User: Which surface does this 78-residue minibinder cover? Its target is a prokaryotic-type class I peptide chain release factors domain-containing protein from Planctomycetota, possibly just one domain of it.

Target: MPSGIDHPAAWPVPELLKRCDVKRLRRGGPGGQHRNKVETAVIVHDPVSGQSGEGNERRSQEANRQVAIFRLRVNLAIHVIDEIDLSATPSELWRSRLRSGKVSVNPTHDDFPALLAEAITVLQAESWDVSAAATRLGCSTSQLVKFLKNESAAFALLNRHRDQLGLKRLK

Starting binder: MPIVFTAKGVTYRFESSEELMEFLEFLLEEYGLDDPDSDEPFDENGQPVEEFEDHLILLGENPRVAEAYREWLRRKGQ

Structure prediction before any mutation:
Amino acid sequence: MPSGIDHPAAWPVPELLKRCDVKRLRRGGPGGQHRNKVETAVIVHDPVSGQSGEGNERRSQEANRQVAIFRLRVNLAIHVIDEIDLSATPSELWRSRLRSGKVSVNPTHDDFPALLAEAITVLQAESWDVSAAATRLGCSTSQLVKFLKNESAAFALLNRHRDQLGLKRLK
Amino acid sequence: MPIVFTAKGVTYRFESSEELMEFLEFLLEEYGLDDPDSDEPFDENGQPVEEFEDHLILLGENPRVAEAYREWLRRKGQ
């Protein structure tokens, strides 16, 4: 099983969950009390980072819990940017997703948040220089941008840093 | 139709998509710099599609590309 970087978004989920609070939100249904026992939205909150994820679109509580965990891990990747030893990048996990300099991952795959965390962490370590980060990660500049566009908040984060550096926003 | 983009204070101007592609070939052959990773880089009006425009902006931020552009202009007679 390929290892990602040492980041909460890349930890085994059981380890992450040891520090999280899981809350169930009940939704009201039309027509009566019996329907109030149907599954509800799930929030997974990480008090260490202050990040949360919510699942609310599935019929089962367990499915919503899995969605909430995934969304938490994406939010960790975007908002918790740790210092990293660049010699540990690209990780075994990242390398397993490279094919001829192209990044191959379905953005709904459980590995996606870990890969996103690695990309963002490398970007910060390279002072948000996309070309330098792409070189470190072993992919083309276009492929790194395309990868980030899989998550609009991550792409927005890149553009905020580019704006702070006086660089043109990417579309 | 001209193609214009600015990156790190350098304005890159090409009179057509053909001229831009000539410059990109020059970059690869003379400077060893990568081609864009795009199958259809221009729209029906000869303007870069969004993904290609992003690539051009990022390419233009490379100081070696800025150097290459100045040399390319010099060879074309200023």
């Amino acid at each position: 099983m390929p290892s990602g970087i040492d980041h909460p978004a890349a930890w085994p989920v059981p380890e992450l969950l040891k520090r999280c609070d899981v809350k169930r939100l009940r939704r009201g249904g039309p027509g009566g009390q019996h329907r109030n026992k149907v599954e509800t939205a799930v929030i997974v909150h990480d008090p260490v980072s202050g990040q949360s994820g919510e699942g609310n679109e599935r019929r089962s509580q367990e499915a919503n819990r899995q969605v909430a965990i995934f969304r938490l891990r994406v939010n960790l990747a975007i908002h918790v940017i740790d210092e990293i030893d660049l010699s540990a990048t690209p990780s075994e996990l990242w390398r397993s997703r490279l094919r001829s300099g192209k990044v191959s991952v379905n953005p709904t795959h459980d590995d996606f948040p870990a890969l996103l965390a690695e990309a963002i962490t490398v970007l910060q370590a390279e002072s948000w220089d996309v070309s330098a980060a792409a070189t470190r990660l072993g992919c083309s500049t276009s492929q790194l941008v395309k990868f980030l566009k899989n998550e609009s908040a991550a792409f927005a984060l890149l553009n905020r840093h580019r704006d702070q550096l006086g660089l043109k926003r990417l579309k | 139709m001209p193609i214009v983009f600015t990156a790190k204070g350098v304005t890159y101007r090409f009179e057509s998509s053909e001229e831009l592609m000539e410059f990109l070939e020059f970059l690869l052959e003379e400077y060893g710099l990568d081609d864009p990773d795009s199958d259809e880089p221009f729209d029906e009006n000869g303007q870069p599609v969004e993904e290609f425009e992003d690539h051009l902006i990022l390419l233009g931020e490379n100081p070696r590309v800025a150097e290459a552009y100045r040399e390319w202009l010099r060879r074309k007679g200023q």

Expert: It covers a patch formed by target helices and the C-terminal tail, where V130, T141, L167 and L170 offer nonpolar surface beside S142 and the basic K149, R162 and K171. The binder meets it mainly through its second helix. Everything said here about structure and binding is computed, not measured. Each candidate is built on and compared with the best design so far, called the template.

User: What happens with D37E, I57D and L58W in the binder?

Expert: Predicted affinity falls sharply, and no reliable pose emerges. In the template, I57 rests against target K168 and L170, and L58 against V130, T141 and L170, while loop residue D37 only grazes the target. Charge at 57 or bulk at 58 may spoil that packing.

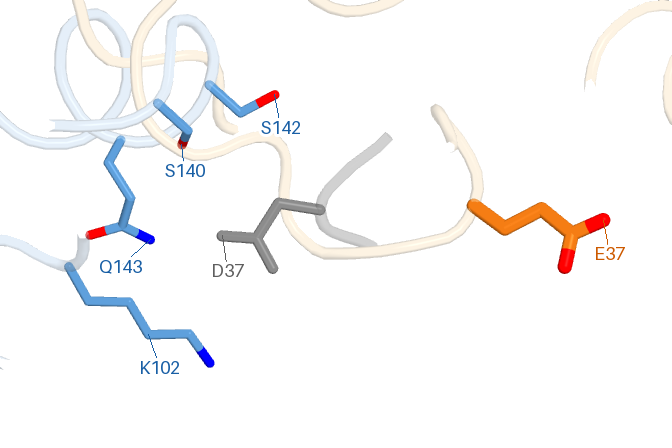
D37E overlaid on the template's pose near target K102, S140, S142 and Q143, with the old side chain gray, the new one orange and target residues blue. Throughout, dashed lines are the polar contacts of just the one model drawn; the text goes by what most predictions agree on, which may be fewer bonds.

User: And D54I, H55Y and E61W?

Expert: This candidate underperforms badly in silico, with no dependable placement. Binder D54 and E61 form salt bridges with target K149 and R162, and H55 hydrogen-bonds to S142. Isoleucine and tryptophan cannot pair with those charges, which may contribute.

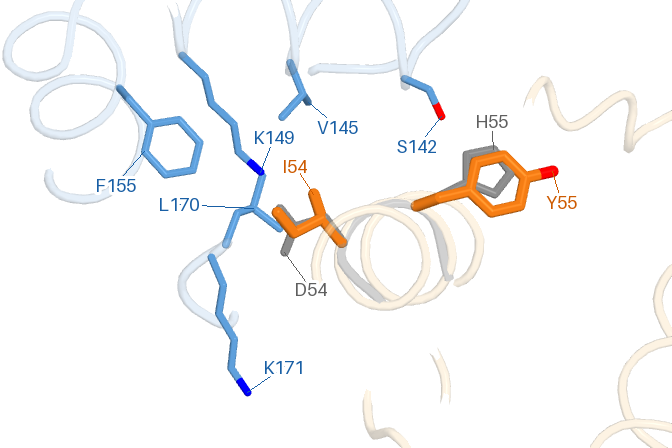
D54I and H55Y overlaid on the template's pose near target S142, K149, L170 and K171.

User: What about E51K, E53D and I57E?

Expert: The candidate is predicted to bind far worse, and its pose is uncertain. Binder E51 has no stable contact, but shortening E53 could strain its salt bridge to target K171, and I57E puts a charge where isoleucine meets target L170.

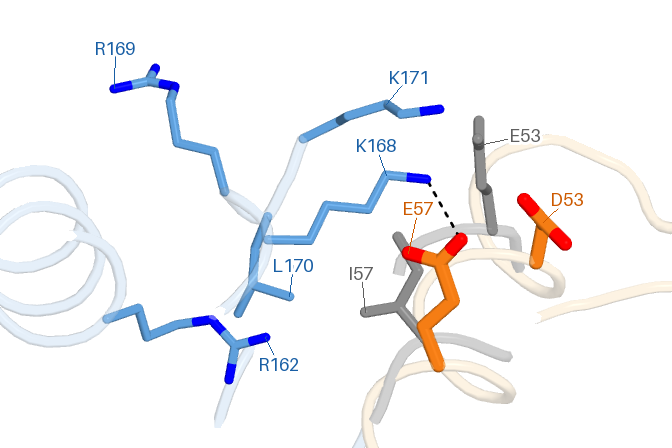
I57E and E53D with target K168, L170 and K171.

User: How do T6R, E25R and H55D fare?

Expert: Predicted affinity is about level, so the template stays. Position 6, on the first strand, loses a faint contact with target K168, and 25, on the first helix, has no lasting contact either way. D55 only brushes target S142, suggesting that histidine's hydrogen bond there is dispensable.

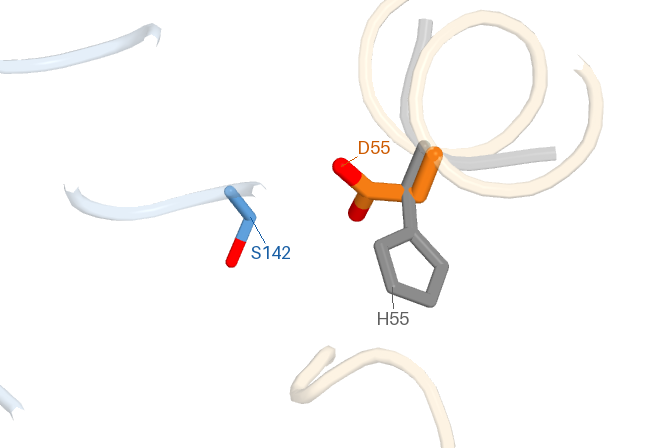
H55D beside target S142.

User: What do E53D and E61Q do?

Expert: Predicted affinity decreases steeply, leaving no trustworthy pose. Both changes look mild, yet one shortens the partner of target K171 and the other neutralizes the partner of R162. Reach, charge or both may matter.

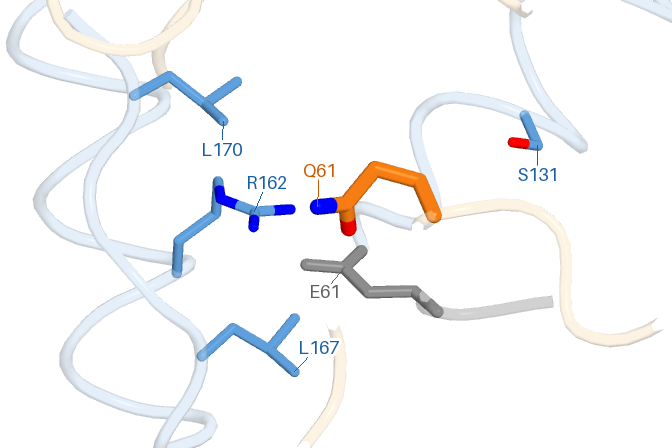
E61Q overlaid on the template's pose near target R162 and L167.

User: And D37Y, I57Q and E61Q?

Expert: This candidate is predicted to bind much worse and cannot be placed reliably. It again removes the charge facing target R162, while making the contact with L170 more polar and enlarging a loop residue near S140. Any of these could be responsible.

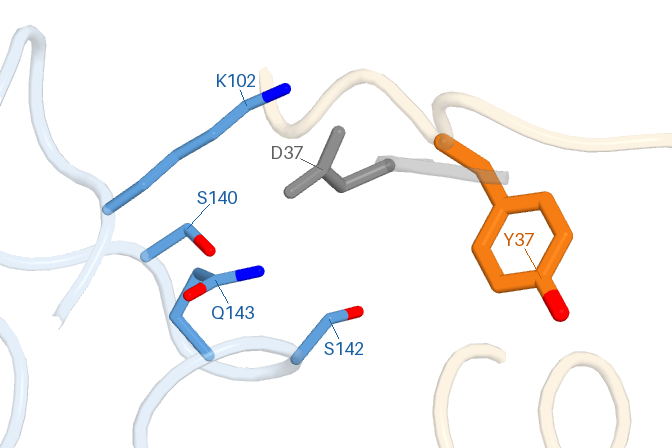
D37Y overlaid on the template's pose near target K102, S140, S142 and Q143.

User: What about D37Q, D54V and E61A?

Expert: Predicted affinity falls a long way, and the pose is unresolved. The binder gives up three acids, including the partners of target K149 and R162, which plausibly makes it a poorer match for this basic surface.

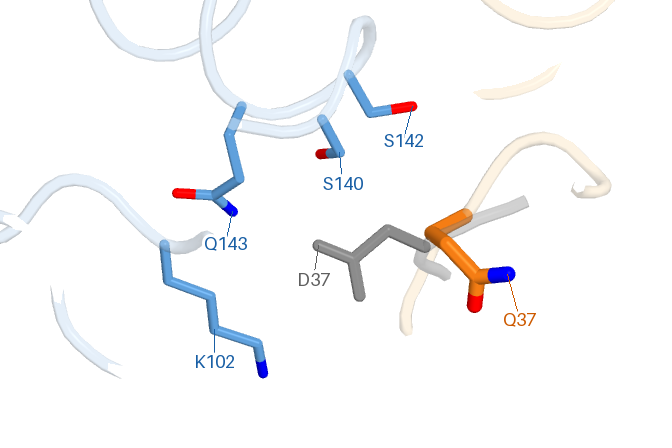
D37Q overlaid on the template's pose near target K102, S140, S142 and Q143.

User: How do S38I, D54Q and Q78R fare?

Expert: Predicted affinity increases, and all three enter the template. In the loop, I38 packs against target S142, where serine has no stable contact. Q54 gives up the salt bridge to target K149 but still touches L170 and hydrogen-bonds to the K171 backbone. R78 makes no lasting contact.

Elsewhere, binder D34 gains packing against target S140 and hydrogen bonds to T141, while E53 loses its bridge to K171. A better seated loop may outweigh the lost charge pairs, though no single change can take the credit.

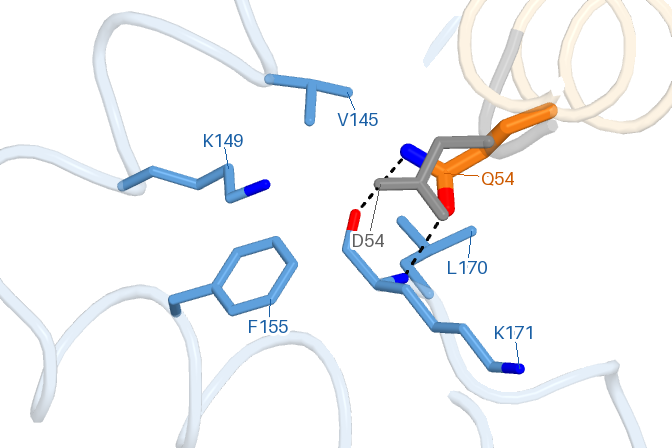
D54Q with target K149, L170 and K171.

User: What happens with E19D, P36V and H55I?

Expert: Predicted affinity rises sharply, making this the template. Binder H55 touches target T141 and hydrogen-bonds to S142, whereas I55 packs against both. A compact, branched hydrocarbon may fit these small residues better than a ring does. Positions 19 and 36 have no stable contact before or after, but replacing proline could alter the loop.

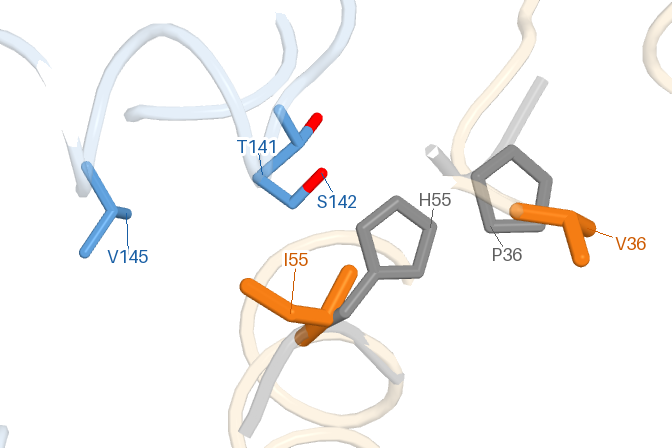
H55I and P36V with target T141, S142 and V145.

User: And E50I, I57K and E61D?

Expert: The candidate underperforms heavily in silico, without a credible pose. In this template, E50 pairs with target K171, E61 pairs with R162, and I57 only skims K168. The changes remove one acid, shorten another and add a positive charge near the basic tail, all plausible costs.

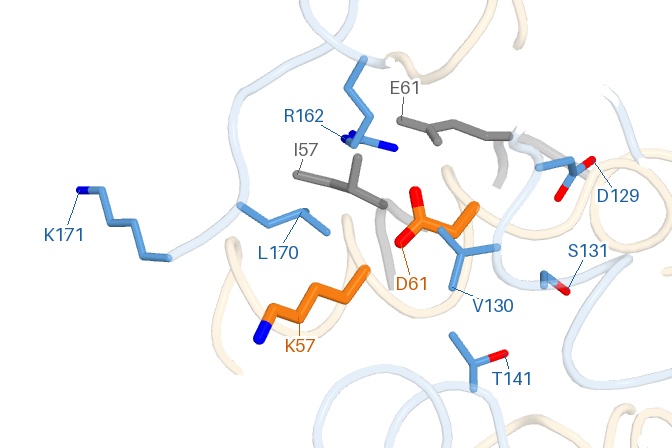
E61D and I57K overlaid on the template's pose near target R162, L170 and K171.

User: What do K8R, E50D and I55F do?

Expert: Predicted affinity decreases greatly, and the placement is doubtful. Binder K8 lies against target L167 and E50 reaches K171, so retaining their charges may not retain their fit. Phenylalanine may also be too bulky beside target T141 and S142.

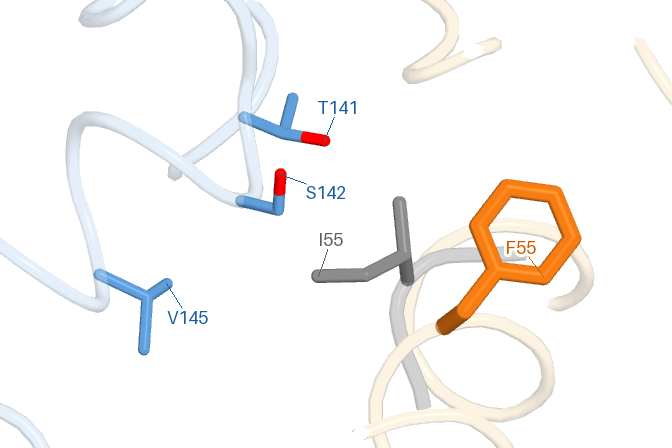
I55F with target T141, S142 and V145.

User: What about I55T and L58F?

Expert: The pair is predicted to bind far worse, with no clear pose. Threonine offers target T141 and S142 less nonpolar surface, and a rigid ring may not fit leucine's place among V130, T141 and L170.

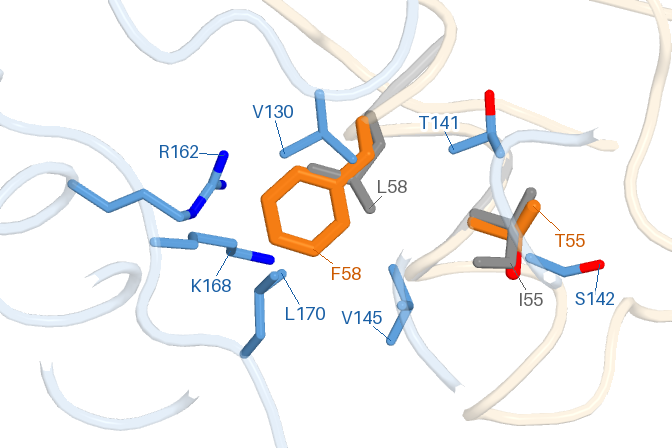
L58F and I55T overlaid on the template's pose near target V130, T141, S142 and L170.

User: How do D35T and L58K fare?

Expert: Predicted affinity falls steeply, and no convincing complex appears. Binder D35 only grazes target S140, so the likelier cause is lysine's charge entering the nonpolar patch that L58 covers.

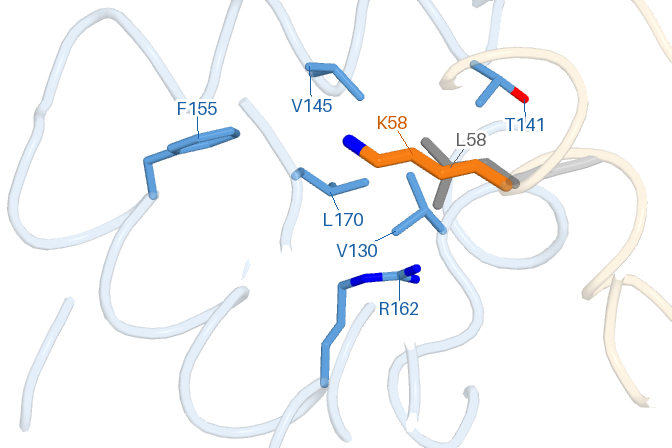
L58K overlaid on the template's pose near target V130, T141 and L170.

User: And Q54D, I55D and N62D?

Expert: This candidate strongly underperforms in silico, and its pose shifts. D54 regains the salt bridge to target K149, but D55 keeps only S142, and D62 loses asparagine's hydrogen bond and packing with S131. Binder I57 gains contact with K168, while the bridges from D37 to K102 and E50 to K171 disappear. Extra acids seem a poor trade for specific contacts, even on a basic target.

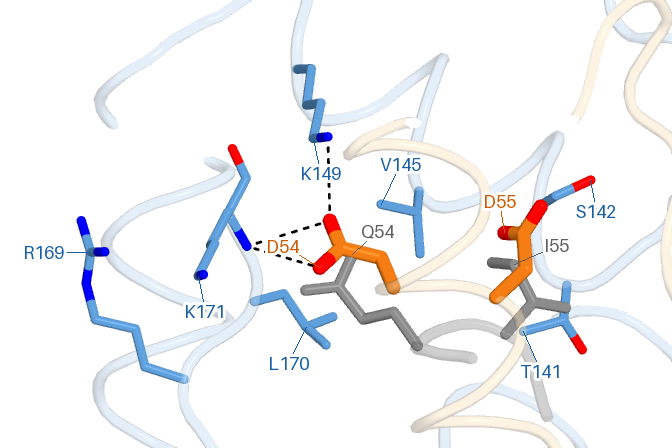
Q54D and I55D with target T141, S142, K149 and K171.

User: What happens with T6E and E25R?

Expert: The candidate outperforms the template in silico, and both changes carry forward. Neither position holds a stable target contact before or after, so the contacts do not explain the gain.

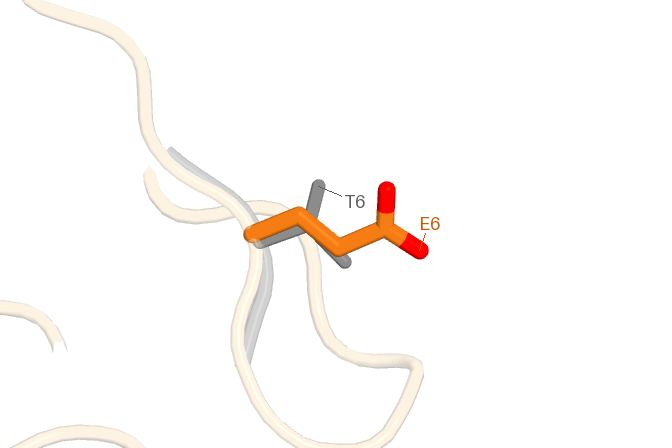
T6E, with no target residue close enough to draw.

User: What about Q54R, I55N and N62H?

Expert: Predicted affinity decreases sharply, with the pose left uncertain. Arginine may be repelled by target K149 and K171, asparagine replaces nonpolar packing against T141 and S142, and histidine may not reproduce the hydrogen bond to S131.

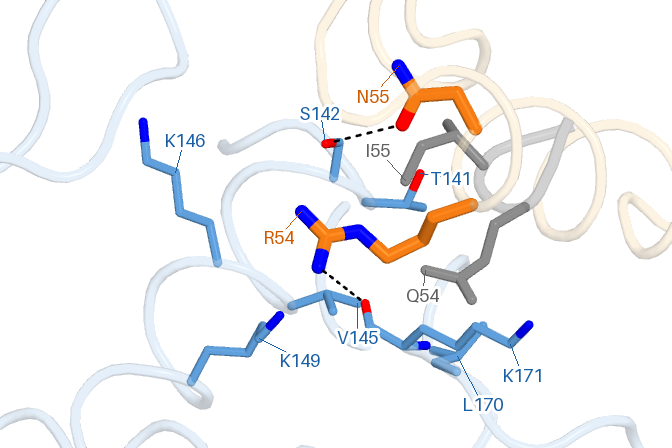
Q54R and I55N with target T141, S142, K149 and K171.

User: What do D34Y, N62Y and P63H do?

Expert: The binder is predicted to bind much worse and has no dependable pose. Its D34 hydrogen-bonds to the backbone and side chain of target T141, N62 bonds to S131, and P63 just brushes D129. Large rings probably cannot reproduce these close polar contacts.

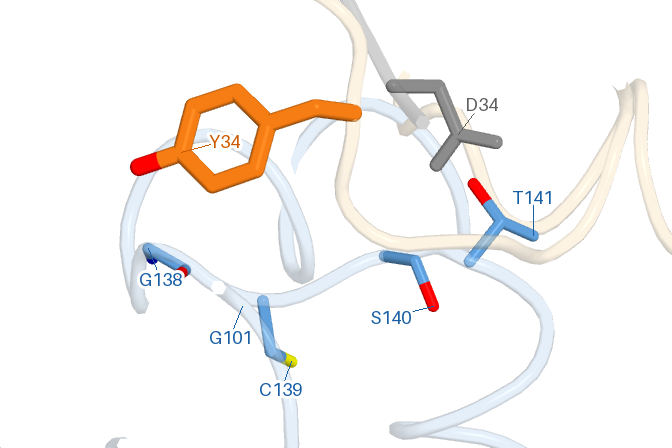
D34Y overlaid on the template's pose near target C139, S140 and T141.

User: And E18D, Q54D and I55F?

Expert: Predicted affinity falls far, and the binder shifts. Position 18 has no stable contact either way. D54 again bridges to target K149, but F55 hardly reaches S142. Binder E40 and E53 gain contacts with S142 and K171, while K8 leaves L167, L33 leaves T135 and D37 loses its hydrogen bond to Q143. The ring may displace the binder at a cost that the recovered bridges cannot repay.

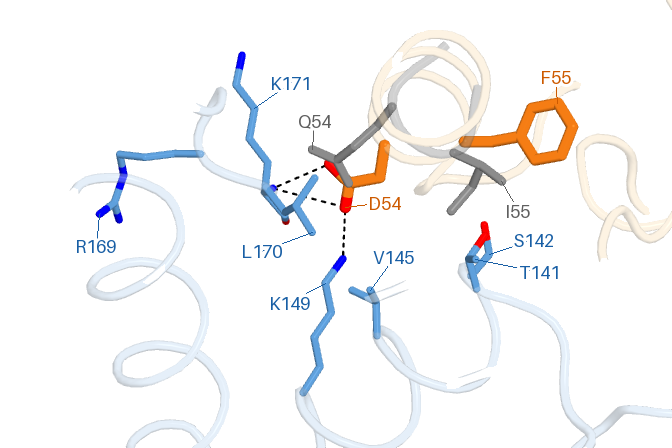
Q54D and I55F with target T141, S142, K149 and K171.

User: Which design is best overall, and what does this target want?

Expert: The best carries T6E, E19D, E25R, P36V, S38I, D54Q, H55I and Q78R. It is predicted to bind far better than the start, with a confidently modelled interface.

Final binder: MPIVFEAKGVTYRFESSEDLMEFLRFLLEEYGLDDVDIDEPFDENGQPVEEFEQILILLGENPRVAEAYREWLRRKGR

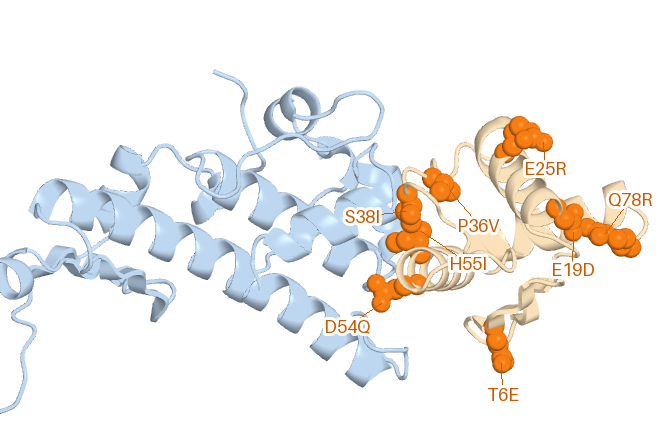
The final complex, with the target pale blue, the binder pale orange and side chains that differ from the start as orange spheres.

The predictions favor a second helix with a compact aliphatic center: leucine at 58 against target V130, T141 and L170, and isoleucine at 55 against T141 and S142. Glutamates at binder positions 50 and 61 flank it, reaching target K171 and R162. Glutamine at 54 holds the K171 backbone, and a salt bridge to K149 appears optional.

The binder's loops extend the interface. Small polar D34, D37 and N62 hydrogen-bond to target T141, Q143 and S131, respectively, while K8, L33 and I38 lie against L167, T135 and S142.

Because the changes come in groups, lessons about single positions remain inferences. With that limit, the predictions favor avoiding aromatic rings at 34, 55, 58 and 62, charge at 57 or 58, and shorter or neutral replacements for the glutamates at 50 and 61.